# Shaping a minibinder for RnfH

This site on Protein RnfH from *Cereibacter sphaeroides* mixes nonpolar side chains, charged groups and exposed backbone across strands and loops. A binder must cover the greasy parts while compensating each polar group for the water it displaces.

Target sequence: MIVGVAYAKPTVQVWKHVDVPEGTSAREAIERSGLLAQFPEIDLAVNKVGIFGAICPLDRTLAEGDRVEIYRPIHPEAELLEKKR

Starting minibinder, 89 residues: HINMTLQLLELEEEKEGNSVRMRFFLRAYDGKGNLLARVEVFVKIYRDDNGEVYVFVFAEAVGDDSEEAKEVARQVAYRFSEEVDRRLQ

This is the structural model for those sequences.
Amino acid sequence: MIVGVAYAKPTVQVWKHVDVPEGTSAREAIERSGLLAQFPEIDLAVNKVGIFGAICPLDRTLAEGDRVEIYRPIHPEAELLEKKR
Amino acid sequence: HINMTLQLLELEEEKEGNSVRMRFFLRAYDGKGNLLARVEVFVKIYRDDNGEVYVFVFAEAVGDDSEEAKEVARQVAYRFSEEVDRRLQ
Repeated sequence: MIVGVAYAKPTVQVWKHVDVPEGTSAREAIERSGLLAQFPEIDLAVNKVGIFGAICPLDRTLAEGDRVEIYRPIHPEAELLEKKR
Repeated sequence: HINMTLQLLELEEEKEGNSVRMRFFLRAYDGKGNLLARVEVFVKIYRDDNGEVYVFVFAEAVGDDSEEAKEVARQVAYRFSEEVDRRLQ
């Protein structure tokens, strides 16, 4: 089955299509995509993932045509600086 | 960076619990008013139970697979990412 795996940060965005077996998890699809090697800053213990805009656990079983989206964190200290403006 | 002006055609927004999902439909024009691309932008924001914020900002050129249109979409995504970060940081 074909699933999508996407990652974005301000300067770059990638959306890959991956052919995976039925029963493949979001984690496995991310690992097979090669995005972890391409973007070493991705840490699946830190980054959140979602499917069609809904946050999901990494062991979530994918369906045909699902898009796994890798979210990036925003740090609270930067948010406090923003409020001083 | 491409000098461009953005025209918003439509905004779809859905808020559910700790998540906000937005889709922007827009046209990008150069400084002379020529259409560079039609772009769809996805902005997804999630706040976890500890108050940590996570984002996903992605843009696609609609109906045009050229490298020029893809670059326009990347620059639109850059502008949206910077604005999202500025508002949430």

All structures and effects on binding described here come from computing and scoring models of the complex, not from measurement. Each mutant is made from the running best, initially the starting design, and compared with it. Substitutions are always in the binder, and target residues are identified as such.

## 1. Phe56→Arg

What happens when arginine replaces an aromatic residue in binder strand 4?

The substitution is predicted to be strongly deleterious. Phe56 lies against target Ala6, Tyr7, Glu69 and Tyr71, whereas the mutant cannot be placed reliably on the target, so its contacts are unknown. A flexible, charged chain is plausibly a poor substitute for a flat ring on this partly nonpolar surface.

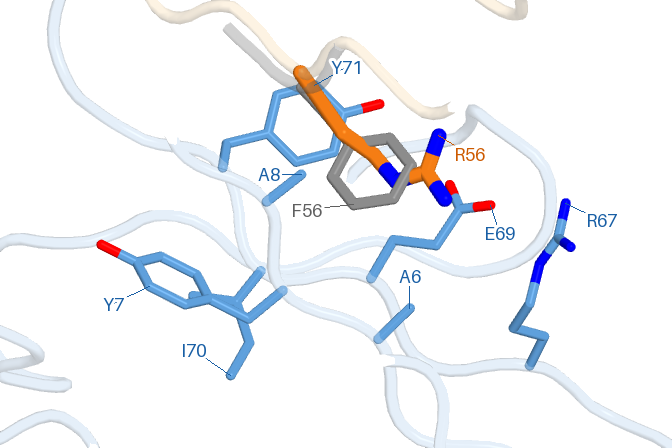
Phe56→Arg is shown near target Ala6, Tyr7, Glu69 and Tyr71, with the old side chain gray, the new one orange and target residues blue. Throughout, dashed lines are the polar contacts of just the one model drawn; the text counts only contacts that most of the models share.

## 2. Leu88→Tyr

How does a tyrosine fare near the end of binder helix 1?

It is predicted to be neutral, and the starting design stays. Leu88 rests on target Ile74, which the tyrosine only grazes. Since loosening this contact costs little, the position probably plays a peripheral part.

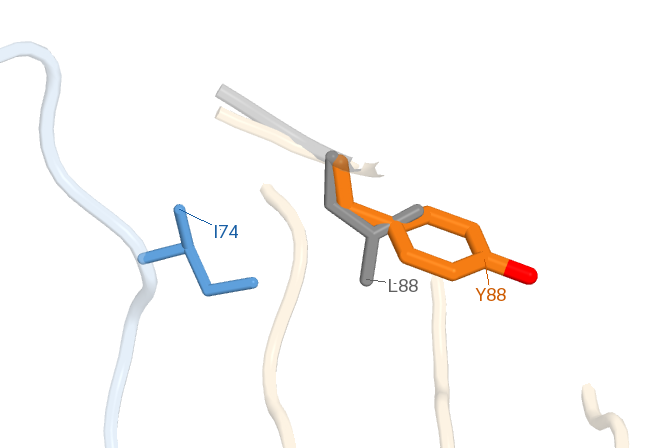
Leu88→Tyr is shown beside target Ile74.

## 3. Tyr54→Trp

What follows from enlarging an aromatic ring in strand 4?

This mutant is predicted to bind better and becomes the running best. Trp54 keeps the tyrosine's contacts with target Lys48, Tyr71, Arg72 and Pro73 and extends to target Val46 and Asn47. The broader indole likely covers these target loops more fully.

Elsewhere, binder Asp48, Tyr78 and Gln89 gain contact with target Lys48, Val12 and His75, respectively, while binder Phe56 loses target Tyr7.

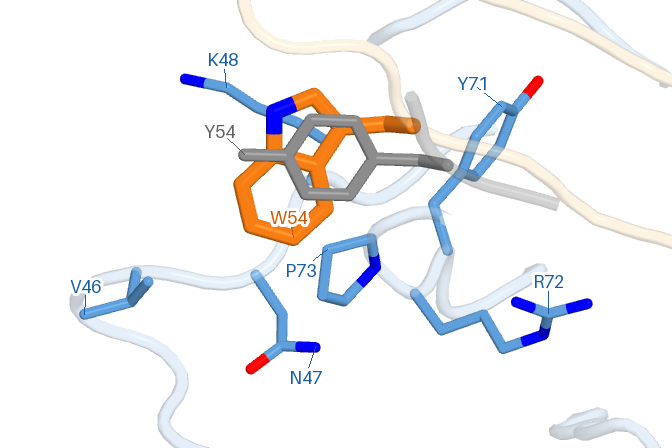
Tyr54→Trp is shown among target Val46, Asn47, Lys48, Tyr71, Arg72 and Pro73.

## 4. Phe56→Asn

With Trp54 in place, how does a small amide perform at position 56?

The mutant scores far below the running best. Asn56 still touches target Tyr71 and forms a hydrogen bond to the backbone of target Ile70, but gives up the ring's packing against target Ala6 and Glu69. Binder Gln89 also loses target His75. The new hydrogen bond apparently cannot repay the lost packing.

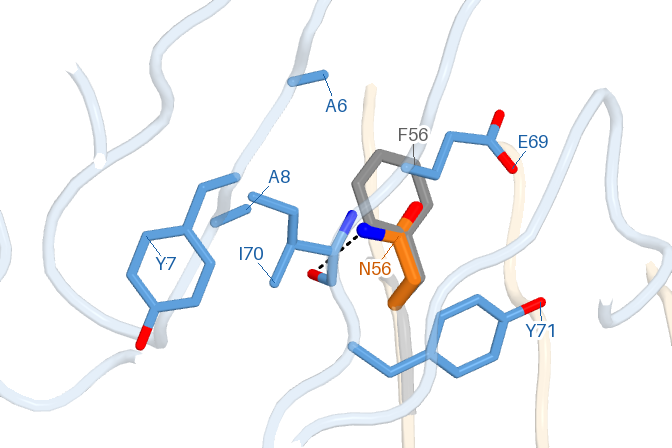
Phe56→Asn is shown with target Ala6, Glu69, Ile70 and Tyr71.

## 5. Val55→Met

Does it matter if a strand 4 valine becomes the longer methionine?

Yes, the mutant ranks lower. Both residues form a backbone hydrogen bond with target Arg72 and lie against target Arg72 and Ile74. Binder Phe56 regains target Tyr7, while binder Tyr78 loses target Val12.

These contacts do not explain the decline. One possibility is that β-branched valine holds the strand's shape better than flexible methionine.

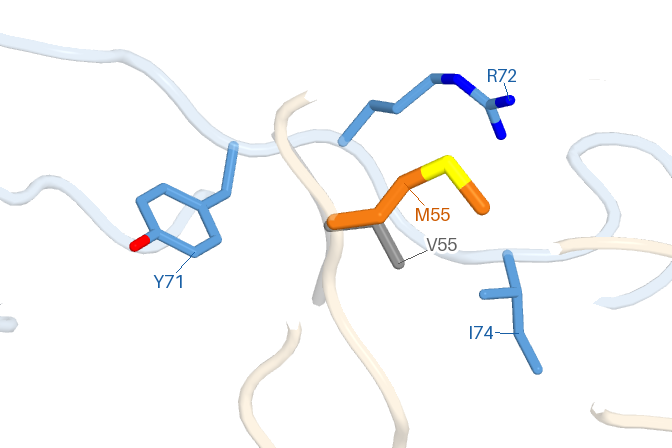
Val55→Met is shown alongside target Tyr71, Arg72 and Ile74.

## 6. Ser81→Tyr

What is the effect of exchanging a helix 1 serine for tyrosine?

It is predicted to destabilize the complex greatly. In the running best, Ser81 touches target Pro10 and hydrogen-bonds to target Arg72. Tyrosine does the same and also reaches target Ile74.

Its neighbors, however, lose contacts. Target Arg72 no longer forms a salt bridge with binder Asp85 or packs against binder Val55, and binder Tyr78 leaves target Val12. The bulky ring seems to disturb more than it adds.

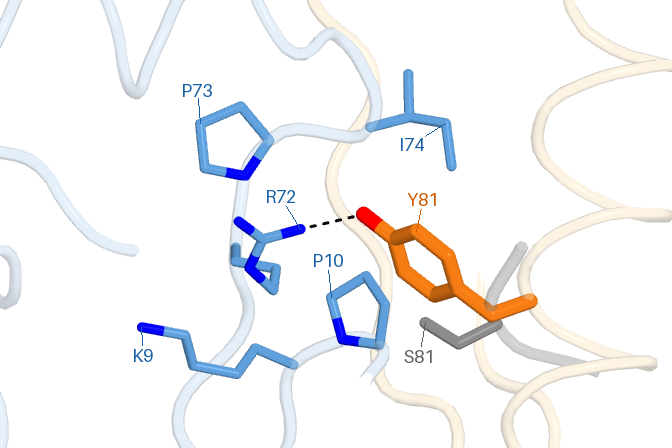
Ser81→Tyr is shown near target Pro10, Arg72 and Ile74.

## 7. Phe56→Ile

Can a branched aliphatic side chain stand in for the ring at position 56?

Isoleucine is predicted to bind much worse. It retains target Glu69 and Tyr71 but misses target Ala6. Binder Phe58 trades target Val14 for target Arg67, and binder Tyr78 and Asp85 lose their packing against target Pro10 and Ile74, respectively.

Together with arginine and asparagine, this suggests that the position needs the reach and flat shape of phenylalanine as well as its hydrophobicity.

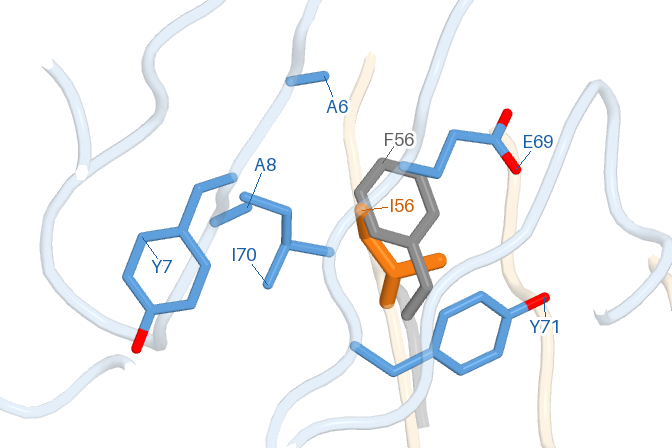
Phe56→Ile is shown with target Ala6, Glu69 and Tyr71.

## 8. Val53→Pro

How does the complex respond to a proline early in strand 4?

The substitution is predicted to be beneficial, so Pro53 joins Trp54 in the running best. Val53 both packs against target Ile74 and shares a backbone hydrogen bond with it. Proline, which lacks an amide hydrogen, keeps only the packing. Binder Asp48, Val55 and Tyr78 also lose contact with target Lys48, Ile74 and Val12, respectively.

The contacts therefore leave the gain unexplained. Proline's restricted backbone might preorganize this end of the strand.

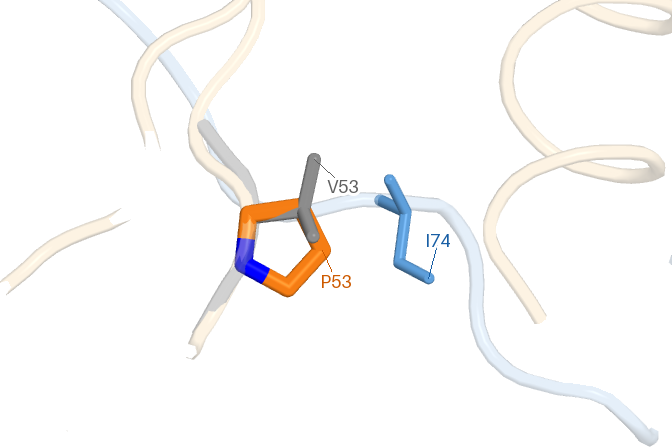
Val53→Pro is shown next to target Ile74.

## 9. Arg74→Ser

What comes of shortening a helix 1 arginine to serine?

The mutant ranks about level with the running best and is not kept. Binder Arg74 leans on target Gln13, which serine scarcely reaches. Neither that contact nor the positive charge appears to contribute much.

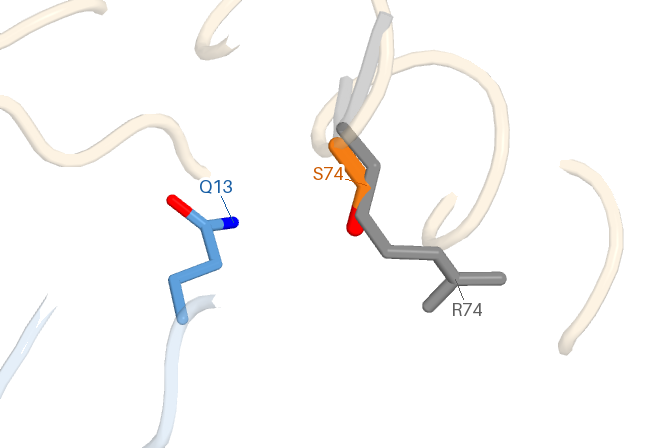
Arg74→Ser is shown beside target Gln13.

## 10. Asp85→Met

How does methionine compare with an acidic residue in helix 1?

It ranks far lower. Asp85 forms a salt bridge with target Arg72, rests against target Ile74 and hydrogen-bonds to the backbone of target His75. Methionine can offer no carboxylate and merely brushes target Ile74. Although binder Val55 regains contact with that isoleucine, the missing polar interactions probably weigh much more.

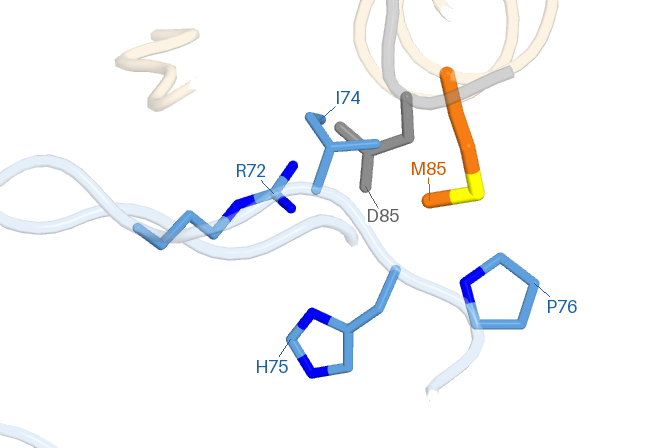
Asp85→Met is shown with target Arg72, Ile74, His75 and Pro76.

## 11. Ala59→Gln

What happens when an alanine in strand 4 becomes glutamine?

The mutant is predicted to bind worse. Ala59 hydrogen-bonds to target Gln13 through its backbone, and glutamine also bonds to that residue. Binder Phe58 and Glu60, however, lose target Val14 and Trp15, respectively.

Meanwhile, binder Tyr78 gains target Val12 and Gln13, and binder Ser81 gains a hydrogen bond to target Arg72. The longer side chain may unsettle the strand's fit more than these helix contacts can offset.

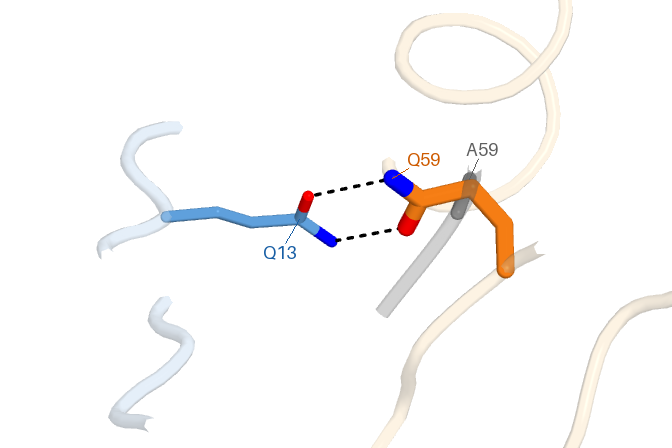
Ala59→Gln is shown next to target Gln13.

## 12. Phe42→Tyr

Does adding a hydroxyl to a ring in binder strand 3 make a difference?

The predicted effect is neutral, and Phe42 stays. Either ring makes only glancing contact with target Arg67, so the hydroxyl seems to find neither a partner nor an obstacle.

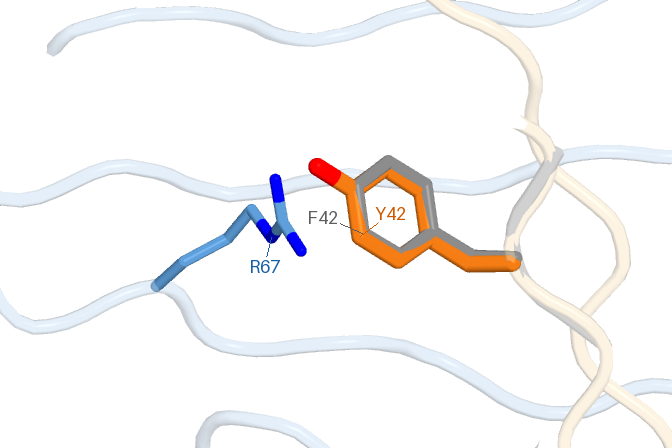
Phe42→Tyr is shown near target Arg67.

## 13. Asp85→Glu

What if position 85 keeps its charge but grows by a methylene group?

Glutamate is predicted to be highly deleterious. The salt bridge to target Arg72 and the packing against target Ile74 survive, and binder Val55 regains target Ile74, but the hydrogen bond to the backbone of target His75 disappears.

Methionine loses that same bond. Charge alone thus appears insufficient, and aspartate's shorter reach may be what lets it engage the arginine and the backbone together.

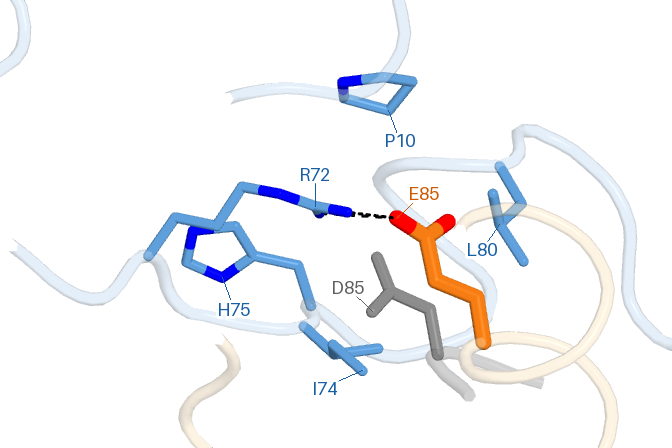
Asp85→Glu is shown with target Arg72, Ile74 and His75.

## 14. Lys44→Asn

What results from replacing a strand 3 lysine with a neutral amide?

The substitution is predicted to stabilize the complex and is carried forward with Pro53 and Trp54. Lys44 forms a salt bridge with target Glu69 but also sits close to the positive target Arg67. Asn44 hydrogen-bonds to that glutamate instead and preserves the packing against target Gly53 and Tyr71. Binder Phe42 now settles against target Arg67.

Relief of charge repulsion, perhaps helped by this new packing, likely outweighs the lost salt bridge.

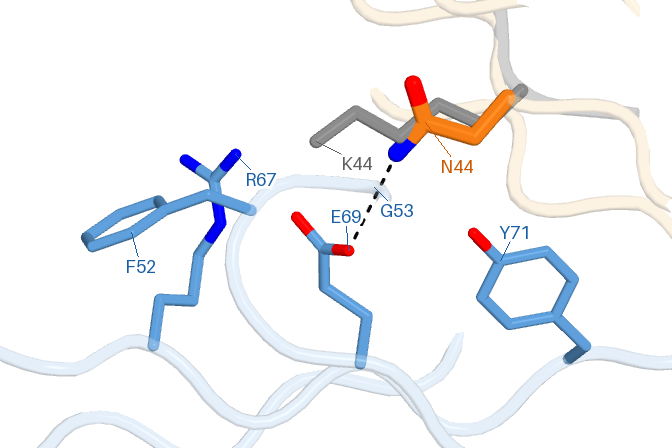
Lys44→Asn is shown among target Gly53, Arg67, Glu69 and Tyr71.

## 15. Tyr78→Glu

How does glutamate fare in place of a helix 1 tyrosine?

The mutant scores about the same as the running best, which keeps Tyr78. Both side chains lie against target Pro10 and Thr11, and in the mutant binder Arg74 adds a hydrogen bond to the backbone of target Thr11. This loop does not seem to require an aromatic partner.

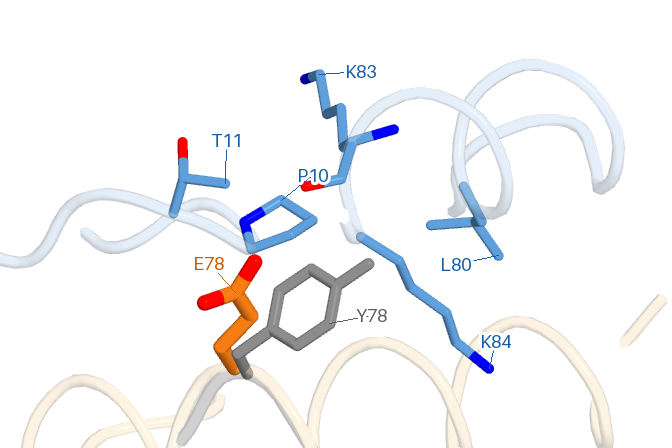
Tyr78→Glu is shown near target Pro10 and Thr11.

## 16. Asp48→Glu

What does lengthening an acidic side chain in strand 3 do?

It is predicted to leave binding essentially unchanged and is not adopted. Binder Asp48 hardly reaches target Lys48, whereas glutamate packs against it and forms a salt bridge. The cost of desolvating and ordering these flexible side chains may cancel their attraction.

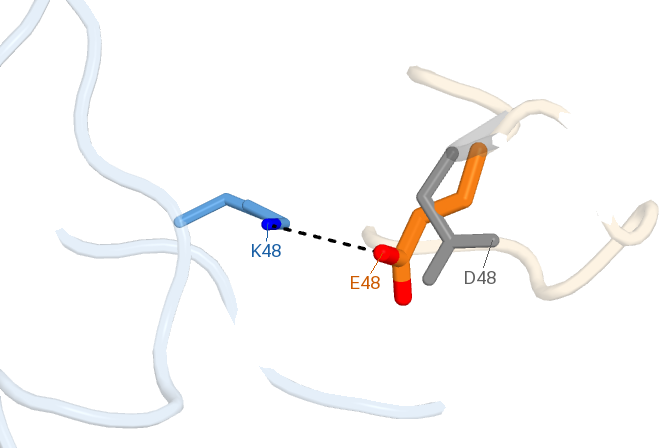
Asp48→Glu is shown beside target Lys48.

## What RnfH wants from a binder

The best design overall carries Lys44→Asn, Val53→Pro and Tyr54→Trp. It ranks far above the start, and its interface is predicted with confidence.

Final sequence: HINMTLQLLELEEEKEGNSVRMRFFLRAYDGKGNLLARVEVFVNIYRDDNGEPWVFVFAEAVGDDSEEAKEVARQVAYRFSEEVDRRLQ

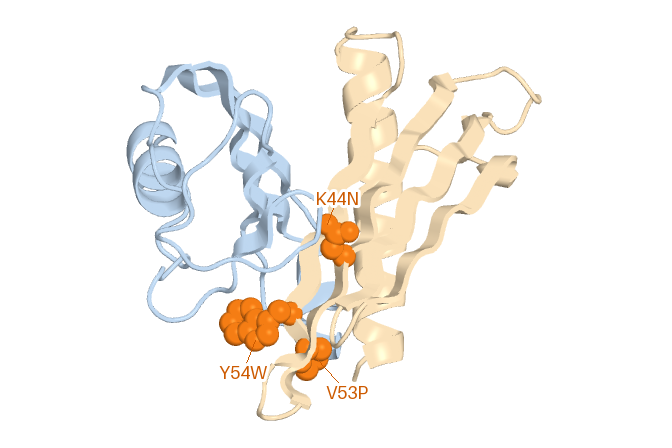
The whole final complex is shown with the target pale blue, the binder pale orange and the side chains that differ from the start as orange spheres.

The predictions favor an interface built on binder strand 4, with tryptophan at 54 spanning the loops around target Lys48 and Tyr71, and phenylalanine at 56 reaching target Ala6. They prefer proline to valine at 53, and compact Val55 and Ala59, whose backbones bond to target Arg72 and Gln13. Binder Tyr46 and Phe58 supply further packing, though neither is varied here.

Among polar residues, the models favor neutral asparagine at 44, where target Glu69 and Arg67 present opposite charges, and aspartate at 85 to join target Arg72 and the His75 backbone, with a small serine nearby at 81. Binder positions 42, 48, 74, 78 and 88 tolerate the substitutions tried without a clear gain.

The predictions argue against removing the ring at 56, adding bulk at 55, 59 or 81, placing a positive charge at 44, and lengthening or neutralizing the side chain at 85. An added contact is best weighed against what the surrounding residues lose.